The target was a ribokinase from Gammaproteobacteria, possibly just one domain of the enzyme. The site combined hydrophobic strand residues with a partly polar loop and nearby helices.

Target sequence: MQNAGSLVVLGSINADHILNLQSFPTPGETVTGNHYQVAFGGKGANQAVAAGRSGANIAFIACTGDDSIGESVRQQLATDNIDITPVSVIKGESTGVALIFVNGEGENVIGIHAGANAALSRRWWKRNVSVLPTRQHY

Starting nanobody (VHH): QVQLVESGGGLVQAGGSLRLSCAASGIIFSKFGMAWYRQDPGKQRALVARISTISVAMYDDSVKGRFTISRDNAKNTVHLQMNSLKPEDTAVYYCNAWDYKRNLNYWGQGTQVTVSS

Modelled complex:
């Protein structure tokens, strides 16, 4: 029985572009930030990574674009011991993106583009994925 | 030294059933995603079904409900149970093993399935 201690995560994958700055720009304003990073995020990806780094056997059901960001995210997930066999690559789509400003008080403003995450629907995954009824995360 | 050997193909009447098997050697089988692909003459190989290391299965729409992929990690085998076969299922079926951490793919030599009307 392969299902004991195995977890399945279904959810989103984003590339998070995070800029730290003192204050949020107003329309038309240019503000220079003091730290910039790109992190691989999304609720599904964050949950899968946390579980995988804790040693769980995780399979991740998700969608990425066929872009270079999508390839990088899939590679990072595999490095974190996540079974990416159920990650679908959606041709002609970009990987989901979050643009995140964080001000000096730690507040954030976020814009998103769902990208390939939009292909992941409740009907799609029920139709195209068969999962044994064991420990699962959604 | 990696080998994937398919078996179970053959000629069957429409509406019939076949069970394909793929025996793997030279790999740590439990670490690989496994899949079946099929290829019509003159076309690219197309995914039929895949099964993750923890037995999450995914199917092409054309076979959902008729085909079942399964794996036996103790025997290093993957199977494709094919029910309600149609002439359109006629193809060479290939076993695939994917080491997603190293992005390495291994292929069997294929087994012919022919469905007669």
């Amino acid at each position: 029985m392969q299902n004991a201690g195995s977890l399945v995560v279904l959810g989103s994958i984003n590339a998070d572009h995070i800029l730290n700055l003192q204050s949020f720009p107003t329309p038309g304003e240019t503000v220079t930030g003091n730290h910039y990073q790109v992190a691989f995020g999304g609720k599904g990806a964050n949950q899968a990574v946390a579980a995988g780094r804790s040693g769980a056997n995780i399979a991740f059901i998700a969608c990425t674009g066929d872009d270079s960001i999508g390839e990088s995210v899939r590679q990072q997930l595999a490095t974190d011991n996540i079974d990416i066999t159920p990650v679908s690559v959606i041709k002609g789509e970009s990987t989901g993106v979050a643009l995140i400003f964080v001000n000096g008080e730690g507040e954030n403003v976020i814009g998103i583009h769902a990208g390939a995450n939009a292909a992941l629907s409740r009907r799609w995954w029920k139709r195209n994925v068969s999962v044994l009824p064991t420990r699962q995360h959604y | 030294q990696v080998q994937l050997v398919e078996s179970g193909g053959g000629l069957v009447q429409a509406g019939g059933s076949l069970r394909l098997s793929c025996a793997a050697s030279g790999i740590i089988f439990s670490k690989f995603g496994m899949a079946w692909y099929r290829q019509d003459p003159g076309k690219q190989r197309a995914l039929v079904a895949r099964i993750s290391t923890i037995s999450v299965a995914m199917y092409d729409d054309s076979v959902k409900g008729r085909f079942t992929i399964s794996r036996d990690n103790a025997k290093n085998t993957v199977h494709l149970q094919m029910n309600s076969l149609k002439p359109e299922d006629t193809a060479v079926y290939y076993c695939n093993a994917w080491d997603y951490k190293r992005n390495l793919n291994y292929w069997g030599q294929g087994t012919q399935v022919t469905v007669s009307s």

All structures and binding outcomes here were computed, not measured. Numbering runs sequentially along each chain, without an antibody scheme.

At the start, the binder's CDR2 laid Ile54, Val56 and Met58 across a target patch including Val8, Ala59, Ile61, Pro86 and Trp124. CDR3 met the target loop from Asn81 to Thr85.

## Trial 1: Positions 52 and 55

Ser52→Ala + Ser55→Gly came out ahead in the prediction and became the current lead. In CDR2, Ala52 rested against target Thr85 and Pro86, as serine had. Ser55 had lacked a consistent partner, and Gly55 only grazed target Asn128 and Ser130. These contacts hardly explain the gain, though glycine may have eased the loop's turn.

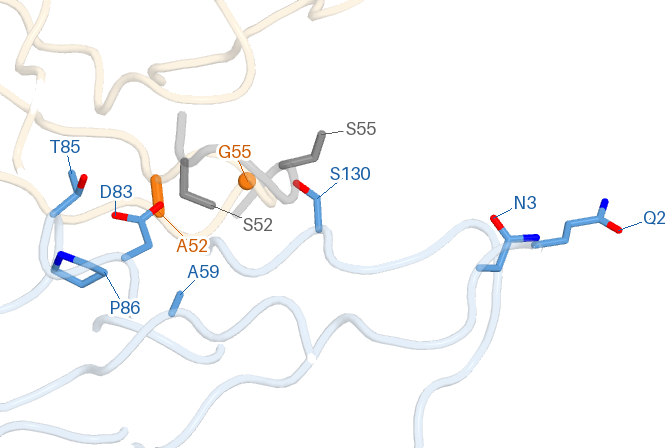
Ser52→Ala + Ser55→Gly near target Thr85, Pro86 and Ser130, with old side chains gray, new ones orange and target residues blue. In every panel, a dashed line is a polar contact in that particular model; the text follows the consensus of the predictions, so the two can differ.

## Trial 2: Positions 59 and 100

Tyr59→Arg + Tyr100→Phe made binding more likely, by the model, and both replacements were kept. Tyr59 had leaned on target Asn128, whereas Arg59 formed a backbone-to-backbone hydrogen bond with it. In CDR3, Phe100 shed the hydroxyl, retained target Asp83 and Ile84, and added Ile82. Binder Arg50 also gained a hydrogen bond to target Ser88. Either replacement could have contributed.

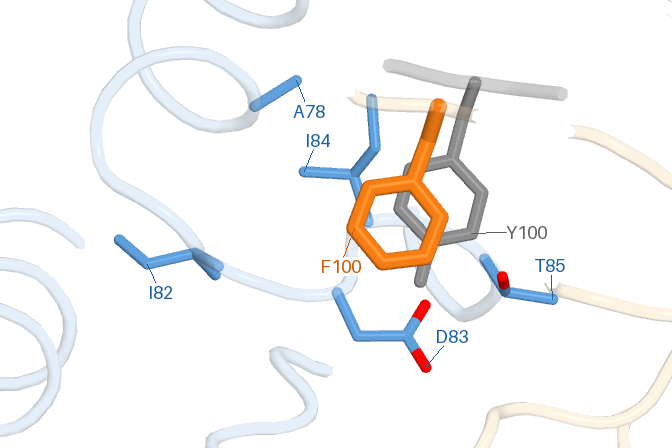
Tyr100→Phe beside target Ile82, Asp83 and Ile84.

## Trial 3: Position 54

Ile54→Phe moved the design ahead in the prediction, giving a new current lead. Isoleucine had touched target Ser6 and Ala59, and the ring additionally reached Leu7, Asn57 and Ile58. A broad, flat side chain probably covered these strands better than a short, branched one.

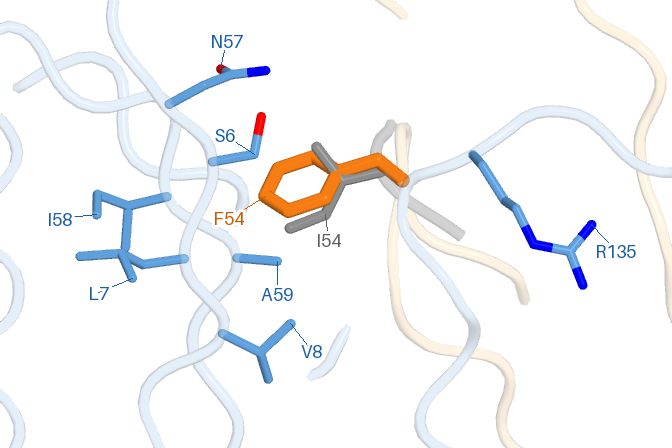
Ile54→Phe with target Ser6, Leu7, Asn57, Ile58 and Ala59.

## Trial 4: Position 59

With Arg59→His, the design fell behind in the prediction, so arginine stayed. Histidine lost both the backbone bond and the packing with target Asn128, and binder framework residue Asp61 lost its hydrogen bond to that asparagine. Binder Lys64 also came near target Arg127, a potentially repulsive pairing of positive charges.

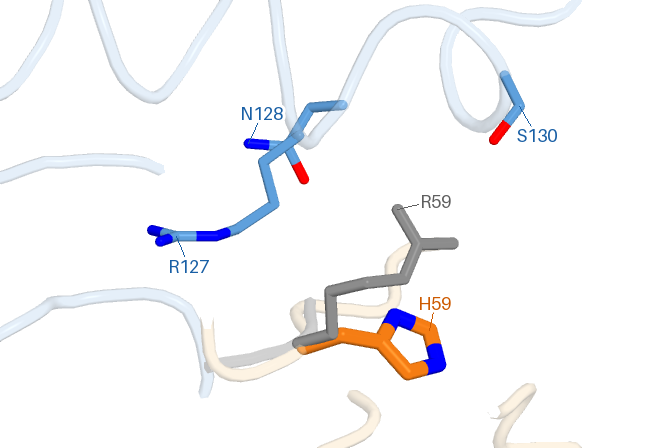
Arg59→His near target Arg127, Asn128 and Ser130.

## Trial 5: Positions 54 and 55

Phe54→Trp + Gly55→Val was far less likely to bind, by the model, and was dropped. Trp54 kept only target Ser6 and Asn57, suggesting that the larger ring fitted poorly. Val55 preserved the backbone hydrogen bond that Gly55 by now made with target Leu132, although its branching may have strained the loop.

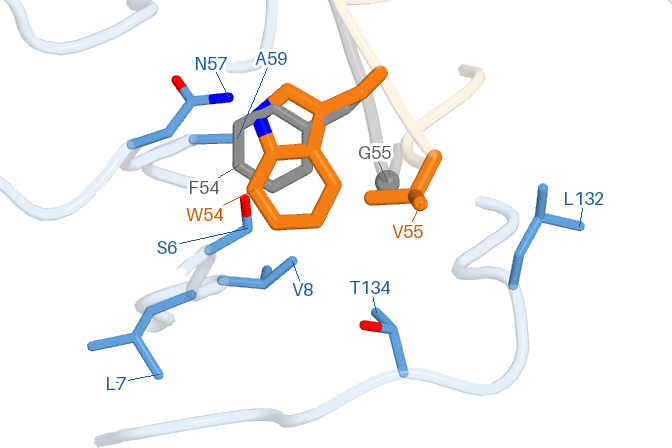
Phe54→Trp + Gly55→Val with target Ser6, Asn57 and Leu132.

## Trial 6: Position 55

On its own, Gly55→Phe landed far behind the current lead in the prediction. The ring found hydrophobic partners in target Val8, Ala59 and Pro86, but the backbone bond to target Leu132 disappeared. The added packing apparently could not compensate for the backbone arrangement that glycine allowed.

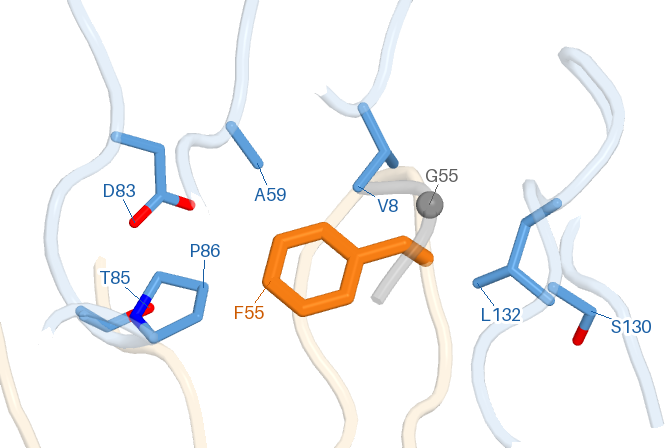
Gly55→Phe among target Val8, Ala59, Pro86 and Leu132.

## Trial 7: Positions 50 and 98

The model rated Arg50→Phe + Trp98→Gln much less likely to bind, and neither was retained. Arg50 had hydrogen-bonded to target Ser88 and the backbone of Thr85 and Val87. Phenylalanine, whose side chain cannot donate such bonds, settled against target Ile61, Pro86 and Trp124. Gln98 merely brushed target Ile84 and Thr85, which tryptophan had covered, and the whole binder shifted.

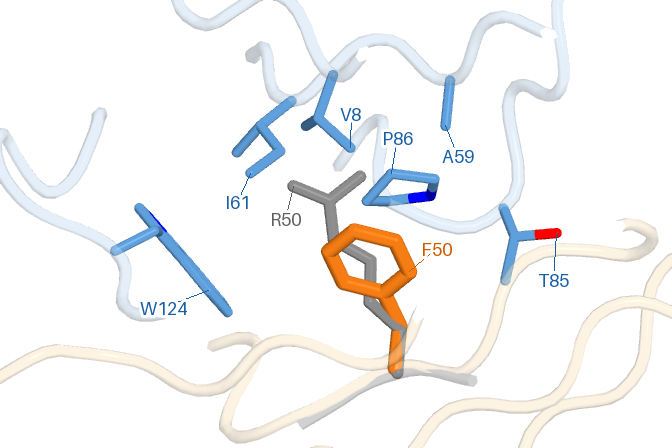
Arg50→Phe near target Ile61, Pro86 and Trp124, with the old binder superimposed on the new pose.

## Trial 8: Positions 33 and 59

Gly33→Leu + Arg59→Lys came out far behind in the prediction and was discarded. Previously, Gly33 in CDR1 had skimmed target Thr85 while Arg59 held target Asn128. The variant could not be placed reliably, so its contacts offer no explanation.

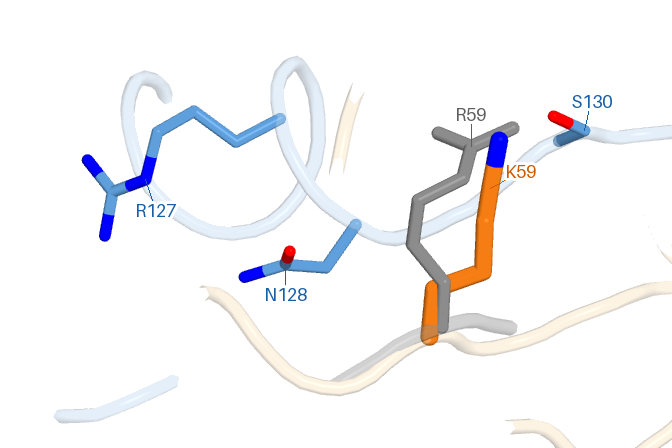
Arg59→Lys near target Arg127 and Asn128, with the variant superimposed on the earlier pose.

## Trial 9: Positions 54 and 100

Phe54→Leu + Phe100→Tyr left the design far less likely to bind than the current lead, by the model. Leu54 lost target Leu7 but kept the ring's other partners, and Tyr100 touched target Asp83 and Ile84 just as phenylalanine had. Such modest contact changes do not account for so large a drop.

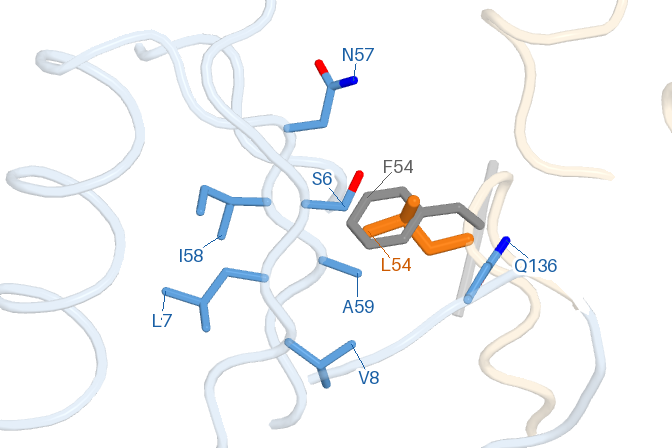
Phe54→Leu beside target Ser6, Leu7, Asn57 and Ala59.

## Trial 10: Positions 54 and 55

The prediction put Phe54→Leu + Gly55→Lys far behind, and the current lead stood. No dependable pose emerged to compare with Phe54's strand packing or Gly55's bond to target Leu132, so the cause remained unclear.

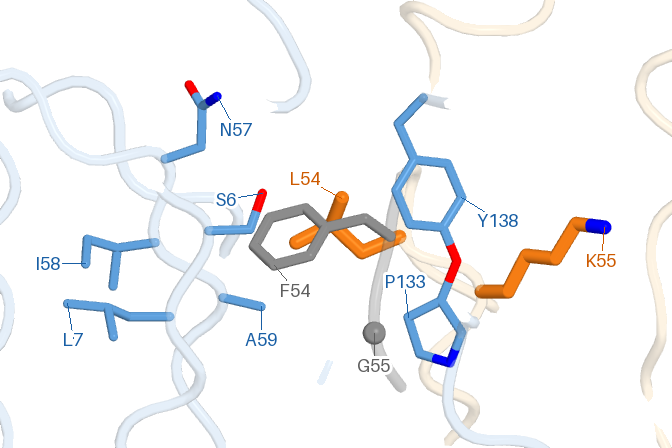
Phe54→Leu + Gly55→Lys with target Ser6, Leu7, Asn57 and Pro133.

## Trial 11: Position 58

Met58→His was much less likely to bind, by the model, and methionine remained. It had nestled among target Pro86, Trp124 and Val129, whereas histidine touched only Trp124 and Asn128. A flexible, nonpolar chain presumably suited this hydrophobic patch better than a polar ring.

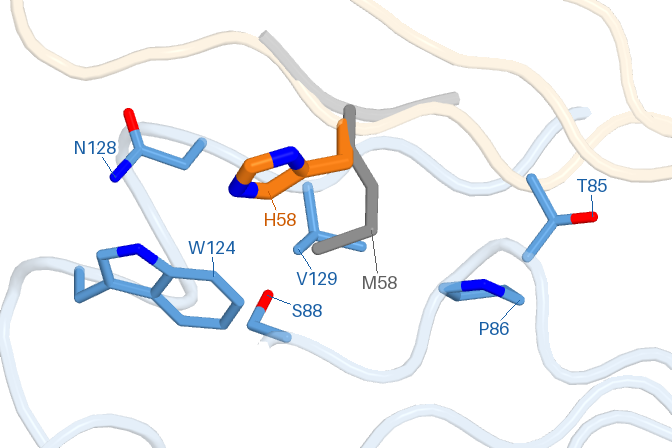
Met58→His among target Pro86, Trp124, Asn128 and Val129.

## Trial 12: Positions 50 and 101

Arg50→Met + Lys101→Gln trailed far behind the current lead in the prediction. Met50 still lay against target Thr85 but made none of arginine's hydrogen bonds. Gln101 maintained lysine's hydrogen bond to target Asn81. That points toward position 50, although the pair did not isolate it.

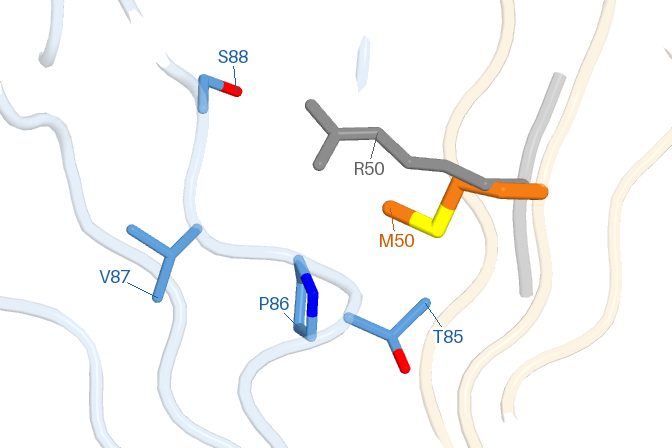
Arg50→Met beside target Thr85, Val87 and Ser88.

## Trial 13: Positions 100 and 101

By the model, Phe100→Trp + Lys101→Leu made binding far less likely, and both were rejected. The variant had no trustworthy placement. Tryptophan might have crowded target Asp83 and Ile84, and leucine's side chain could not reproduce the hydrogen bond to target Asn81, but either explanation is conjecture.

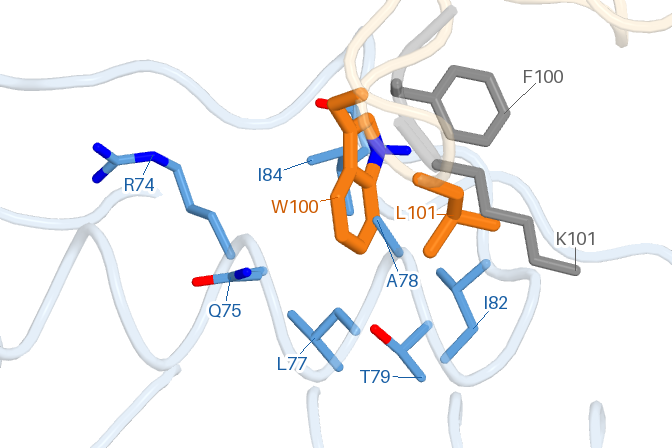
Phe100→Trp + Lys101→Leu near target Ala78, Ile82 and Ile84, with the variant superimposed on the earlier pose.

## Trial 14: Positions 33 and 51

Gly33→Ser + Ile51→Leu came out about level in the prediction and was not adopted. Ser33 turned a glancing contact with target Thr85 into packing and a hydrogen bond. Leu51, like isoleucine, scarcely reached target Thr85 and Leu132. Meanwhile, binder Arg50 lost its bonds to target Val87 and Ser88, so gains and losses may have cancelled.

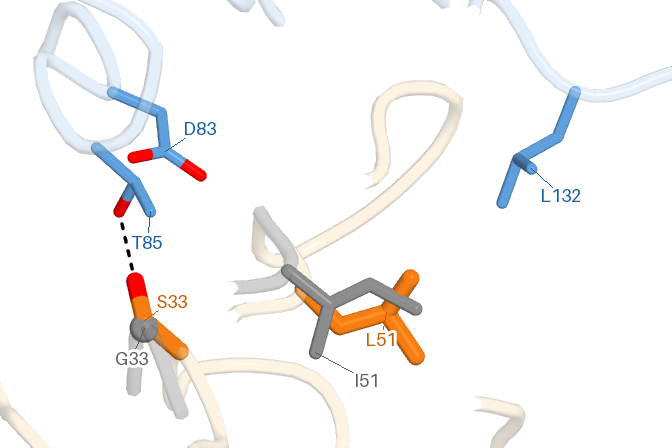
Gly33→Ser + Ile51→Leu with target Asp83, Thr85 and Leu132.

## Trial 15: Position 59

The reversion Arg59→Tyr was less likely to bind than the current lead, by the model. Tyrosine kept the backbone bond to target Asn128 but did not pack against it. The result supports a contribution from arginine in trial 2. Packing alone is a doubtful explanation, however, since trial 14 also lost it and stayed level.

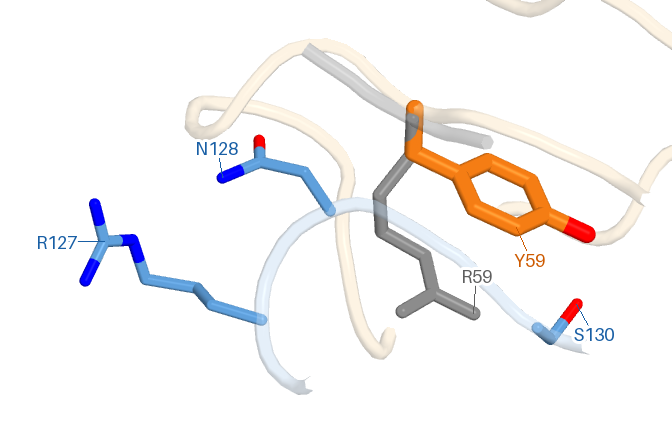
Arg59→Tyr near target Arg127, Asn128 and Ser130.

## Trial 16: Positions 55 and 59

Gly55→Trp + Arg59→Asp fell far behind in the prediction and was set aside. Trp55 lay against target Val8 and Leu132, and Asp59 formed a salt bridge with target Arg127. However, the backbone bonds to target Leu132 and Asn128 both vanished, which may have outweighed the new side-chain contacts.

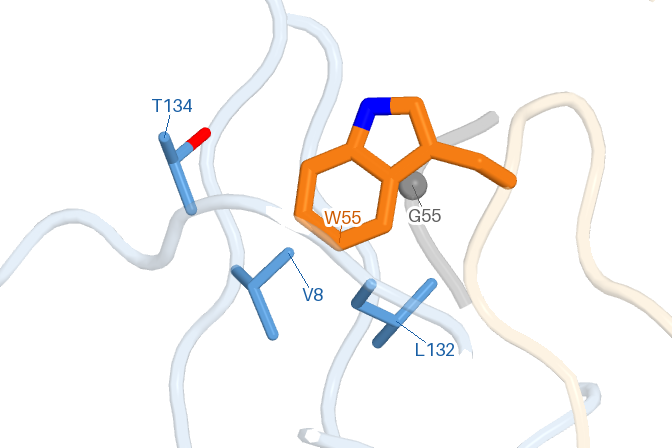
Gly55→Trp beside target Val8, Leu132 and Thr134.

## The overall best design

The best design came from trial 3 and carried Ser52→Ala + Ile54→Phe + Ser55→Gly + Tyr59→Arg + Tyr100→Phe. It finished far ahead of the start in the prediction, with a confidently modelled interface.

Final sequence: QVQLVESGGGLVQAGGSLRLSCAASGIIFSKFGMAWYRQDPGKQRALVARIATFGVAMRDDSVKGRFTISRDNAKNTVHLQMNSLKPEDTAVYYCNAWDFKRNLNYWGQGTQVTVSS

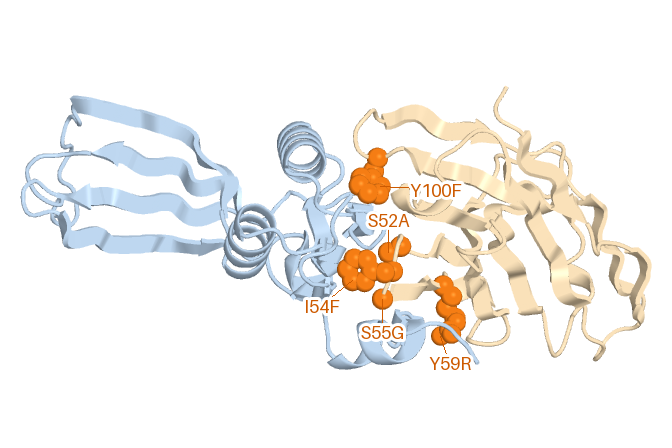
The final complex, with the target pale blue, the binder pale orange and side chains that differ from the start as orange spheres.

## What this target wants

The predictions favored a CDR2 lying alongside a target strand, with binder Gly55, Ala57 and Arg59 bonded backbone to backbone with target Leu132, Ser130 and Asn128. Single replacements in the binder supported phenylalanine at 54 for covering the strands, compact glycine at 55, nonpolar methionine at 58 and arginine at 59.

Paired replacements gave weaker evidence for keeping binder Arg50 as a hydrogen-bond donor, aromatic Trp98 and Phe100 around target Ile84, and polar Lys101 beside target Asn81. Three other binder contacts were never varied: Thr53 bonding to target Asp83, Val56 on the hydrophobic patch, and Asp61 pairing with target Arg127.

The predictions disfavored bulk at binder position 55, histidine at 58, and histidine or tyrosine at 59. Pairs that put leucine or tryptophan at 54, or a nonpolar residue at 50, also fared poorly. Designs that traded backbone hydrogen bonds for new side-chain contacts were consistently predicted to be less likely to bind.